# Shaping a nanobody against a DUF1850 protein

An arginine on a target loop meets several residues of the nanobody's CDR3 at once. The target is a DUF1850 domain-containing protein from Hyphomicrobiales.

Target sequence: MEFCLLAAGATVRLGTMALTLAWTHSIEKIRWEEDYRATPAGVVLLEDRIQGTGAGMEPPSDAKFDGKWWRYNPHVAPLPQVILRRSGMTVGDWQVCIGGANGQTCKPMGDYLPDPKADPVTLTTCP

Starting nanobody: QVQLVESGGGLAQAGGSLRLSCAASGRTVNDLIMAWFRQPPGKEREFVAAGRFLVDFKYYADSVKGRFTISRDNAKNTVYLQMNSLKPEDTAVYYCAANDNGPFTSADDYGMWGQGTQVTVSS

Predicted complex (target, then binder):
């Protein structure tokens, strides 16, 4: 199973069954990272990580803090899709991070899309 | 689409409590970012709280953190705002809002809105 991005009638195969989505919240400058796996049962969210300096944040009660990041496994059932809104991303686009031999390479989501401004973008497993 | 209906507003005294409800239909609240905004008299809508309930992440405006709690009941597909230690400055129309994953603290970040419910806090 590999991931696909669906946007504006286009389907983009990502060639991976594992990726990290990342973004930075514009007001608090909080970086958010989420690890996903493509499976026959759907899209699995494996770990959520939130860079924790914001006074307004309330991470899940079972999250662990490592000095910079809150981390937790949300233990959710596989999802058919994850819908990602591109508007309002004033700090920068969603980042799609895909692993290589020496760790992940992150690129703006727009770099994968025939229309770099397509909104929304759906993350799903490829047929 | 998502449809949102707020309830639970009313009159409270300073120091009191109210619980607002936002019943959703069309989409499950667990798949959305759900938020509360409020519009004080003569002012623009302002952010109160948001939850990404898939992952139980919550975020609060500084003025309400420690006093207000956002929560959900997945079986009822309903989001709540528990408001404790109410102050006269909490007087506003409170709106429930929803969108897909993305930024969540600006009113412009939301595509679906409820009708609003009035909260009035007297001193």
């Amino acid at each position: 199973m590999e991931f696909c991005l669906l946007a504006a009638g286009a389907t983009v195969r990502l060639g991976t069954m594992a990726l990290t989505l990342a973004w930075t919240h514009s007001i608090e400058k909080i970086r958010w990272e989420e690890d996903y796996r493509a499976t026959p049962a759907g899209v699995v969210l494996l770990e959520d990580r939130i860079q924790g300096t914001g006074a307004g944040m309330e991470p899940p009660s079972d999250a662990k803090f490592d000095g910079k990041w809150w981390r937790y496994n949300p233990h959710v059932a596989p999802l058919p899709q994850v819908i990602l809104r591109r508007s309002g991303m004033t700090v920068g686009d969603w980042q799609v991070c895909i692993g290589g031999a020496n760790g992940q390479t992150c690129k703006p989501m727009g770099d994968y899309l025939p229309d770099p401004k397509a909104d929304p973008v759906t993350l799903t497993t490829c047929p | 689409q998502v449809q949102l209906v707020e309830s639970g507003g009313g009159l409270a005294q300073a120091g009191g409590s109210l619980r607002l409800s936002c019943a959703a239909s069309g989409r499950t609240v667990n798949d959305l970012i759900m938020a509360w905004f409020r519009q004080p008299p003569g002012k623009e809508r302002e952010f109160v709280a948001a939850g990404r309930f898939l992952v139980d992440f919550k975020y609060y405006a500084d003025s309400v953190k420690g006093r207000f709690t956002i929560s959900r009941d997945n079986a009822k597909n309903t989001v709540y705002l528990q408001m404790n230690s109410l102050k006269p400055e909490d007087t506003a129309v409170y709106y429930c809002a929803a969108n897909d994953n993305g930024p969540f603290t600006s009113a412009d970040d939301y595509g679906m809105w409820g009708q609003g419910t009035q909260v009035t806090v007297s001193s």

Numbering is sequential along each chain and follows no antibody scheme. The arginine is target R85. Binder CDR3 residues 99–109 lie around it and target H25, while CDR2 residues 52–59 cover a patch that includes target W32, M57 and P74. All structures and changes in binding here come from computation, not experiment.

Each round makes substitutions in the reference, the best design so far, and is compared with it. Substitutions are carried forward only where stated.

## CDR3 at the arginine, CDR2 alongside

What does D100R do in CDR3? It is predicted to bind far worse. The new arginine keeps the aspartate's contact with target I83 but also meets R85, which loses its hydrogen bond to the backbone of binder P103. Repulsion between the positive charges is a likely cause.

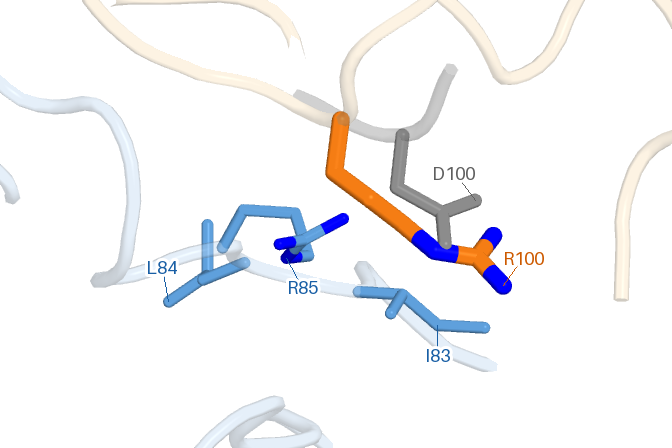
D100R near target I83, L84 and R85, with the old side chain gray, the new one orange and the target's residues blue. These views use one predicted model apiece and draw its polar contacts as dashes; some don't hold up in repeat predictions, and the text doesn't count them.

How do Y59F in CDR2 and F104S in CDR3 fare together? They come out far behind in the prediction. Without its hydroxyl, binder residue 59 loses the hydrogen bond to target E28 and rests against W32 and M57. Serine 104 gives up the ring's contact with target H25 and only grazes S26. Either loss could matter.

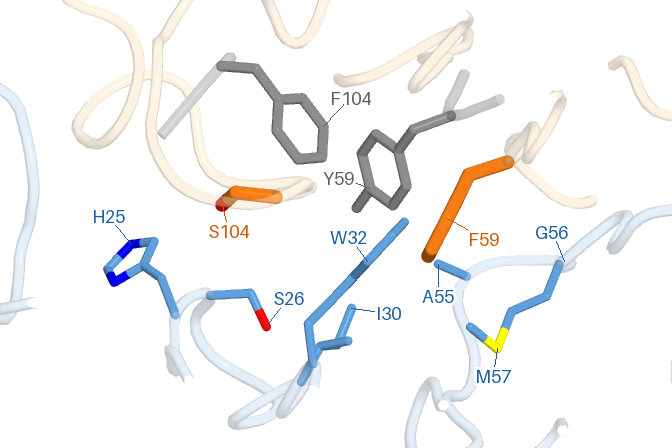
Y59F and F104S with target H25, S26, W32 and M57.

What if CDR2 takes K58R and Y59R? The pair is computed to be unfavorable. Binder R58 keeps the backbone hydrogen bond to target E58 but loses the packing there, and binder Y60 no longer bonds to E58. Binder R59 turns the hydrogen bond with target E28 into a salt bridge, which apparently does not compensate.

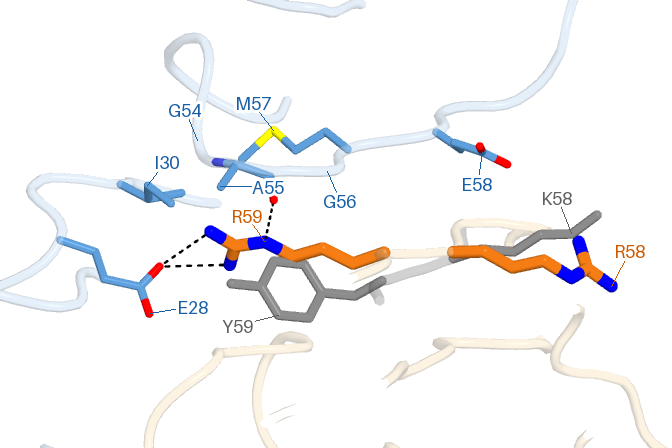
K58R and Y59R near target E28, G56, M57 and E58.

How does CDR3 respond to N101I with F104L? The design is predicted to bind much worse. Isoleucine keeps the backbone pairing with target I83 and R85 and touches L84, but cannot make asparagine's side-chain hydrogen bond to I83. Leucine still meets target H25, though without an aromatic face. The effects cannot be separated.

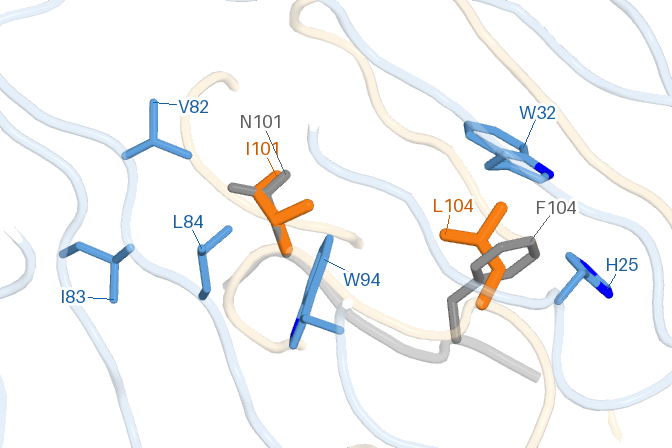
N101I and F104L among target H25, I83, L84 and W94.

What follows from F57Y in CDR2 plus P103L in CDR3? The combination is computed to be strongly unfavorable. Tyrosine keeps phenylalanine's contacts with target W32, I50 and M57. Leucine, however, leaves proline's place by target G88 and M89 for H25 and I27, and binder residues 101 and 103 lose backbone bonds to target R85. This suggests the trouble lies in CDR3.

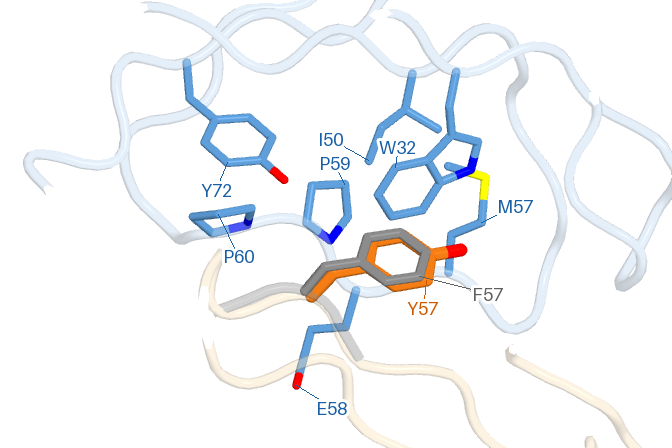
F57Y against target W32, I50 and M57.

Where do V55S in CDR2 and D109E in CDR3 leave the design? It comes out far behind in the prediction. Serine gains a hydrogen bond to target Y72 but loses valine's nonpolar contact with P74. Glutamate 109 sits only loosely by target R85, without the earlier backbone hydrogen bond. Both changes may contribute.

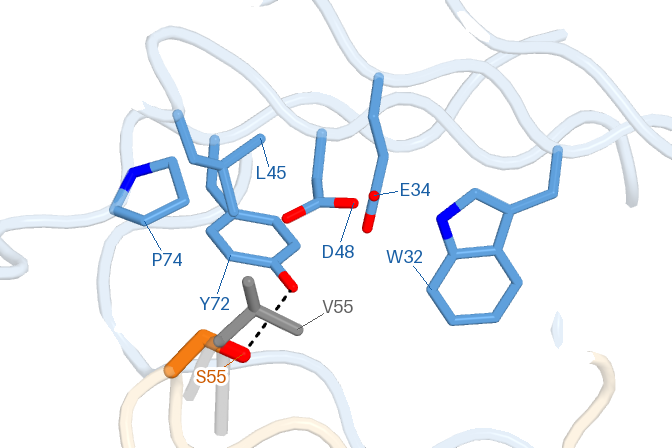
V55S near target D48, Y72 and P74.

What happens with N101Y alone in CDR3? It is predicted to bind better and joins the reference. Tyrosine gives up asparagine's hydrogen bonds to target I83 but keeps the backbone pairing with R85. It lies among target W23, E34, L84 and W94, hydrogen bonding to W23 and E34. A ring with a polar tip seems to suit this aromatic pocket with its acidic edge.

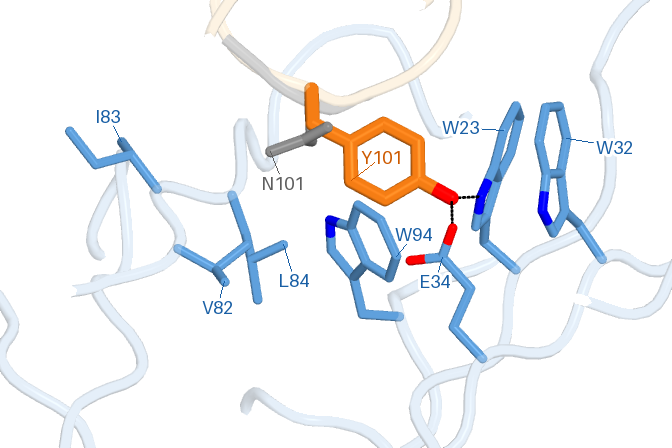
N101Y among target W23, E34, L84 and W94.

## Around the target's tryptophans and prolines

How does the reference take D56N in CDR2 with F104I in CDR3? The pair is computed to be highly unfavorable. Asparagine settles against target P60, which aspartate only brushes. Isoleucine keeps target H25 but loses phenylalanine's contacts with W23 and W32, and binder Y101 loses its bond to target W23. The lost aromatic packing is the likelier cause.

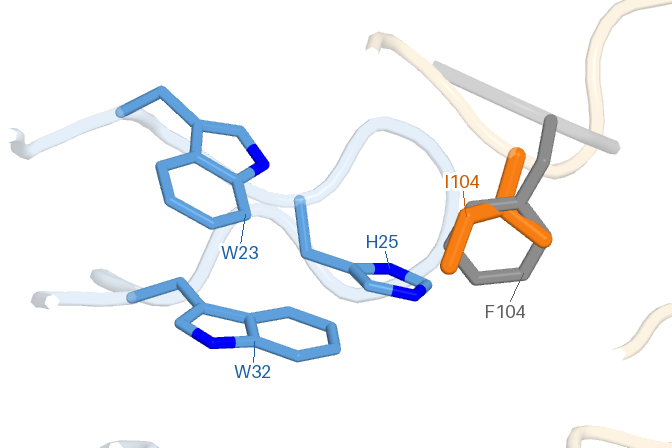
F104I beside target W23, H25 and W32.

What does a larger side chain, N99W, do in CDR3? It comes out behind in the prediction. Tryptophan leans on target R85 just as asparagine does, while binder D109 loses its backbone hydrogen bond to that arginine. The added bulk finds no new partner and may disturb its neighbours.

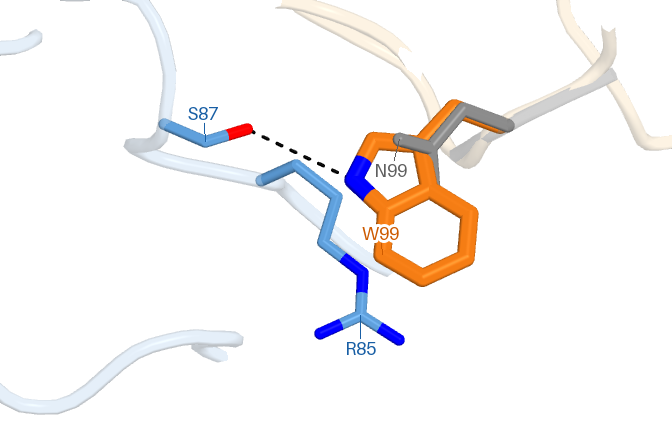
N99W next to target R85 and S87.

And P103L on its own? This design is predicted to bind far worse. Proline touches target W23, G88 and M89, with a backbone hydrogen bond to R85. Leucine instead contacts target H25 and W32, and its backbone bonds to H25. Proline's rigid ring probably holds CDR3 in a shape that fits the arginine's loop.

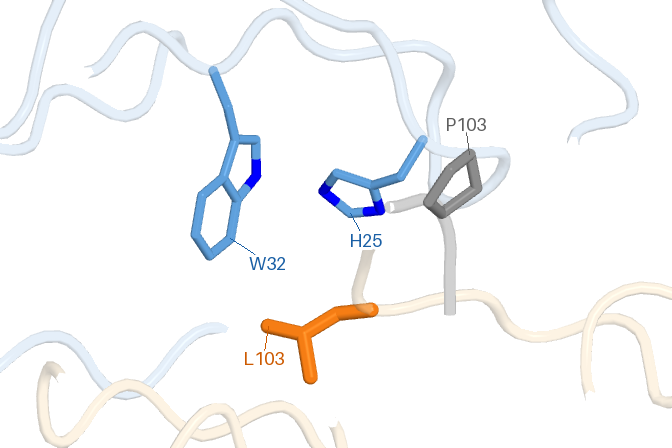
P103L near target H25 and W32, with the old binder laid onto the new pose.

What is the effect of V55F in CDR2? It is computed to be very unfavorable. The ring keeps target P74 and reaches L45, V76 and L79, but loses Y72. Binder F57 also parts from target M57, and binder Y101 loses its bond to target W23. Accommodating the ring may shift the rest of the interface.

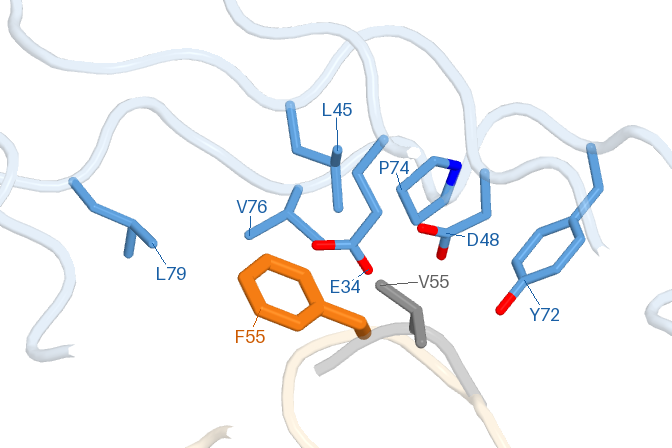
V55F among target L45, Y72, P74, V76 and L79.

How does N99W fare alongside G102S in CDR3? Together they come out far behind in the prediction. Residue 99 now makes no stable contact with the target, and serine, like glycine, only skims it. Binder D100 and P103 lose their backbone bonds to target R85, perhaps because the turn needs glycine's flexibility.

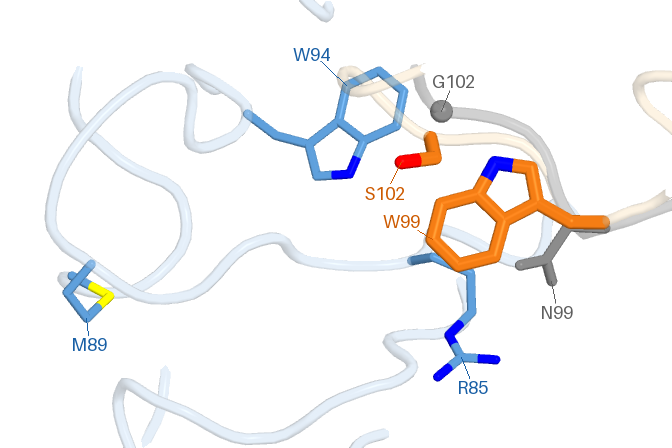
N99W and G102S near target R85, M89 and W94.

What comes of D56R in CDR2 with D100F in CDR3? The pair is computed to be favorable, and both enter the reference. Where aspartate 56 hardly reaches the target, arginine lies against P60 and P74, forms a salt bridge with D62 and hydrogen bonds to the backbone of N73 and P74. Phenylalanine 100 keeps the contact with target I83 and the backbone bond to R85, and adds packing against R85 and P120. Either substitution could supply the gain, which comes even though binder Y101 loses its bond to target E34.

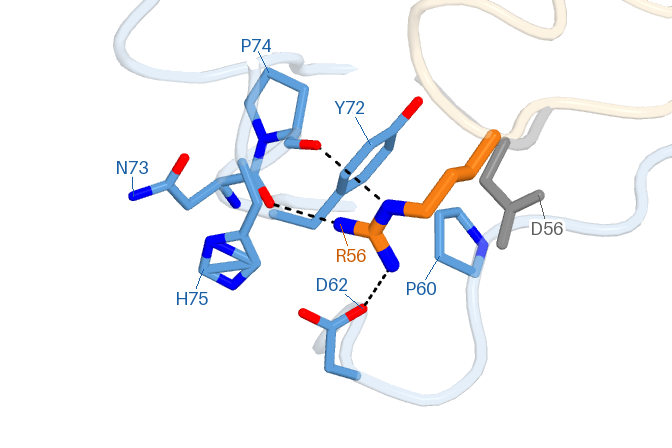
D56R with target P60, D62, N73 and P74.

## The target's strand edge, acidic residues and histidine

What do F100N and Y101L do to CDR3? The result is predicted to bind worse. Asparagine retains only target I83, losing R85 and P120. Leucine pairs its backbone with target I83 and R85 and touches L84 and W94, but lacks tyrosine's reach to W23 and E34. The smaller side chains seem to fill this surface less well.

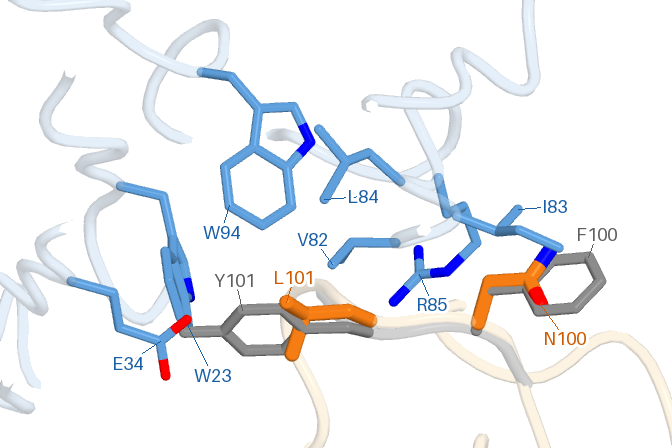
F100N and Y101L near target W23, E34, I83 and R85.

What about V55D in CDR2 combined with D109E in CDR3? They come out far behind in the prediction. Aspartate 55 hydrogen bonds to target Y72 and keeps P74, but brings a negative charge close to E34 and D48, where repulsion is likely. Residue 109 exchanges faint contact with target R85 and G88 for a hydrogen bond to S26, and may share the cost.

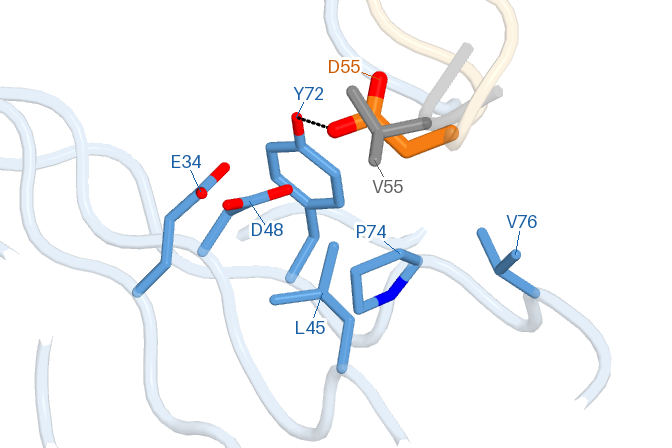
V55D near target E34, D48, Y72 and P74.

What happens when F104A shortens a CDR3 side chain? The change is computed to be strongly unfavorable. Phenylalanine nestles among target W23, H25 and W32, whereas alanine scarcely reaches H25 and S26. As a lone substitution, this is the clearest sign that the ring matters.

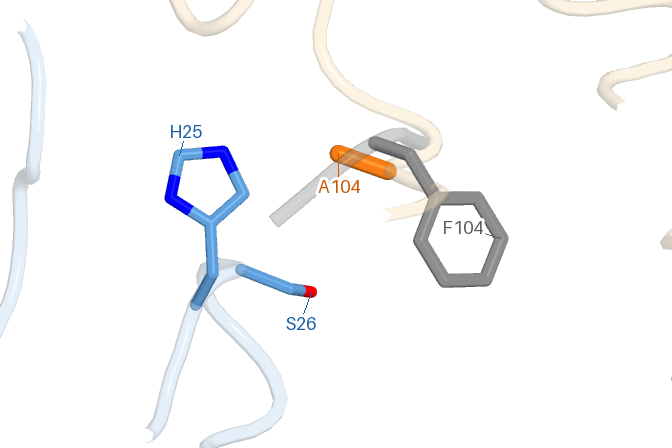
F104A by target H25 and S26, with the old binder laid onto the new pose.

How does CDR2 respond to L54Y with Y59R? The design is predicted to bind far worse. Tyrosine 54 touches target V76 and L79, as leucine does. Arginine 59 forms a salt bridge with target E28 and bonds to the backbone of A55, while binder K65 loses its own bond there. Binder F100 also loses its backbone bond to target R85. These exchanges do not clearly explain so large a drop.

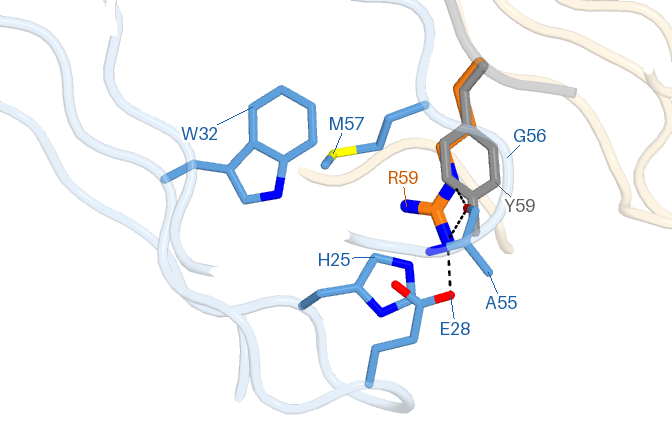
Y59R near target E28, A55, G56 and M57.

Where does P103K in CDR3 leave the design? It comes out behind in the prediction. Lysine keeps target W23 and reaches S26, but gives up G88, M89 and the backbone bond to R85. As with leucine, replacing proline appears to draw this turn away from the arginine's loop.

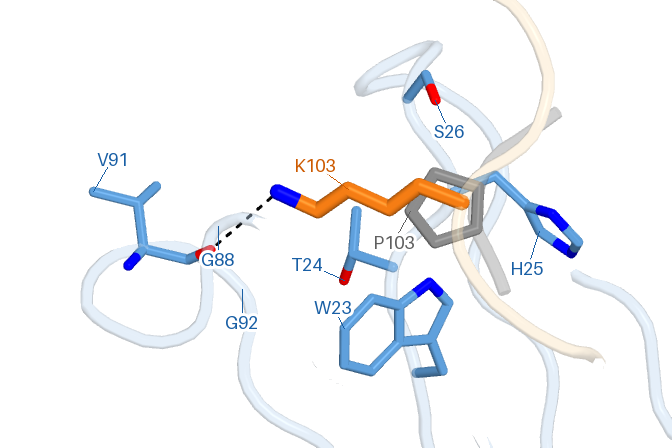
P103K with target W23, H25, S26 and G88.

## The whole interface

The best design carries D56R, D100F and N101Y, and is predicted to bind far better than the starting nanobody.

Final sequence: QVQLVESGGGLAQAGGSLRLSCAASGRTVNDLIMAWFRQPPGKEREFVAAGRFLVRFKYYADSVKGRFTISRDNAKNTVYLQMNSLKPEDTAVYYCAANFYGPFTSADDYGMWGQGTQVTVSS

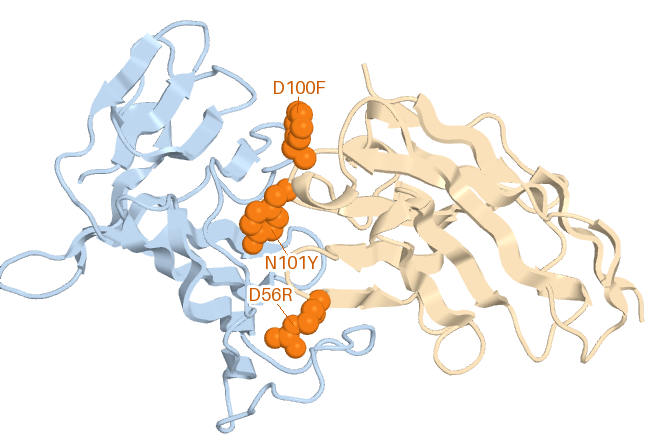
The final complex, with the target pale blue, the binder pale orange and the side chains of D56R, D100F and N101Y as orange spheres.

In CDR3, the predictions favor aromatic side chains around an intact glycine–proline turn. Binder Y101 fits between target W23, E34 and W94, binder F104 meets target W23, H25 and W32, and binder P103 keeps its backbone bonded to target R85. Phenylalanine at binder position 100 and arginine at 56 are favored as a pair, the ring covering target I83 and P120 and the positive charge reaching D62.

In CDR2, they favor a small nonpolar valine at 55 and, on evidence from paired substitutions only, a tyrosine at 59 that hydrogen bonds to target E28. They argue against a bulky or acidic residue at binder position 55, tryptophan at 99, arginine at 100, and the loss of either P103 or the ring at 104.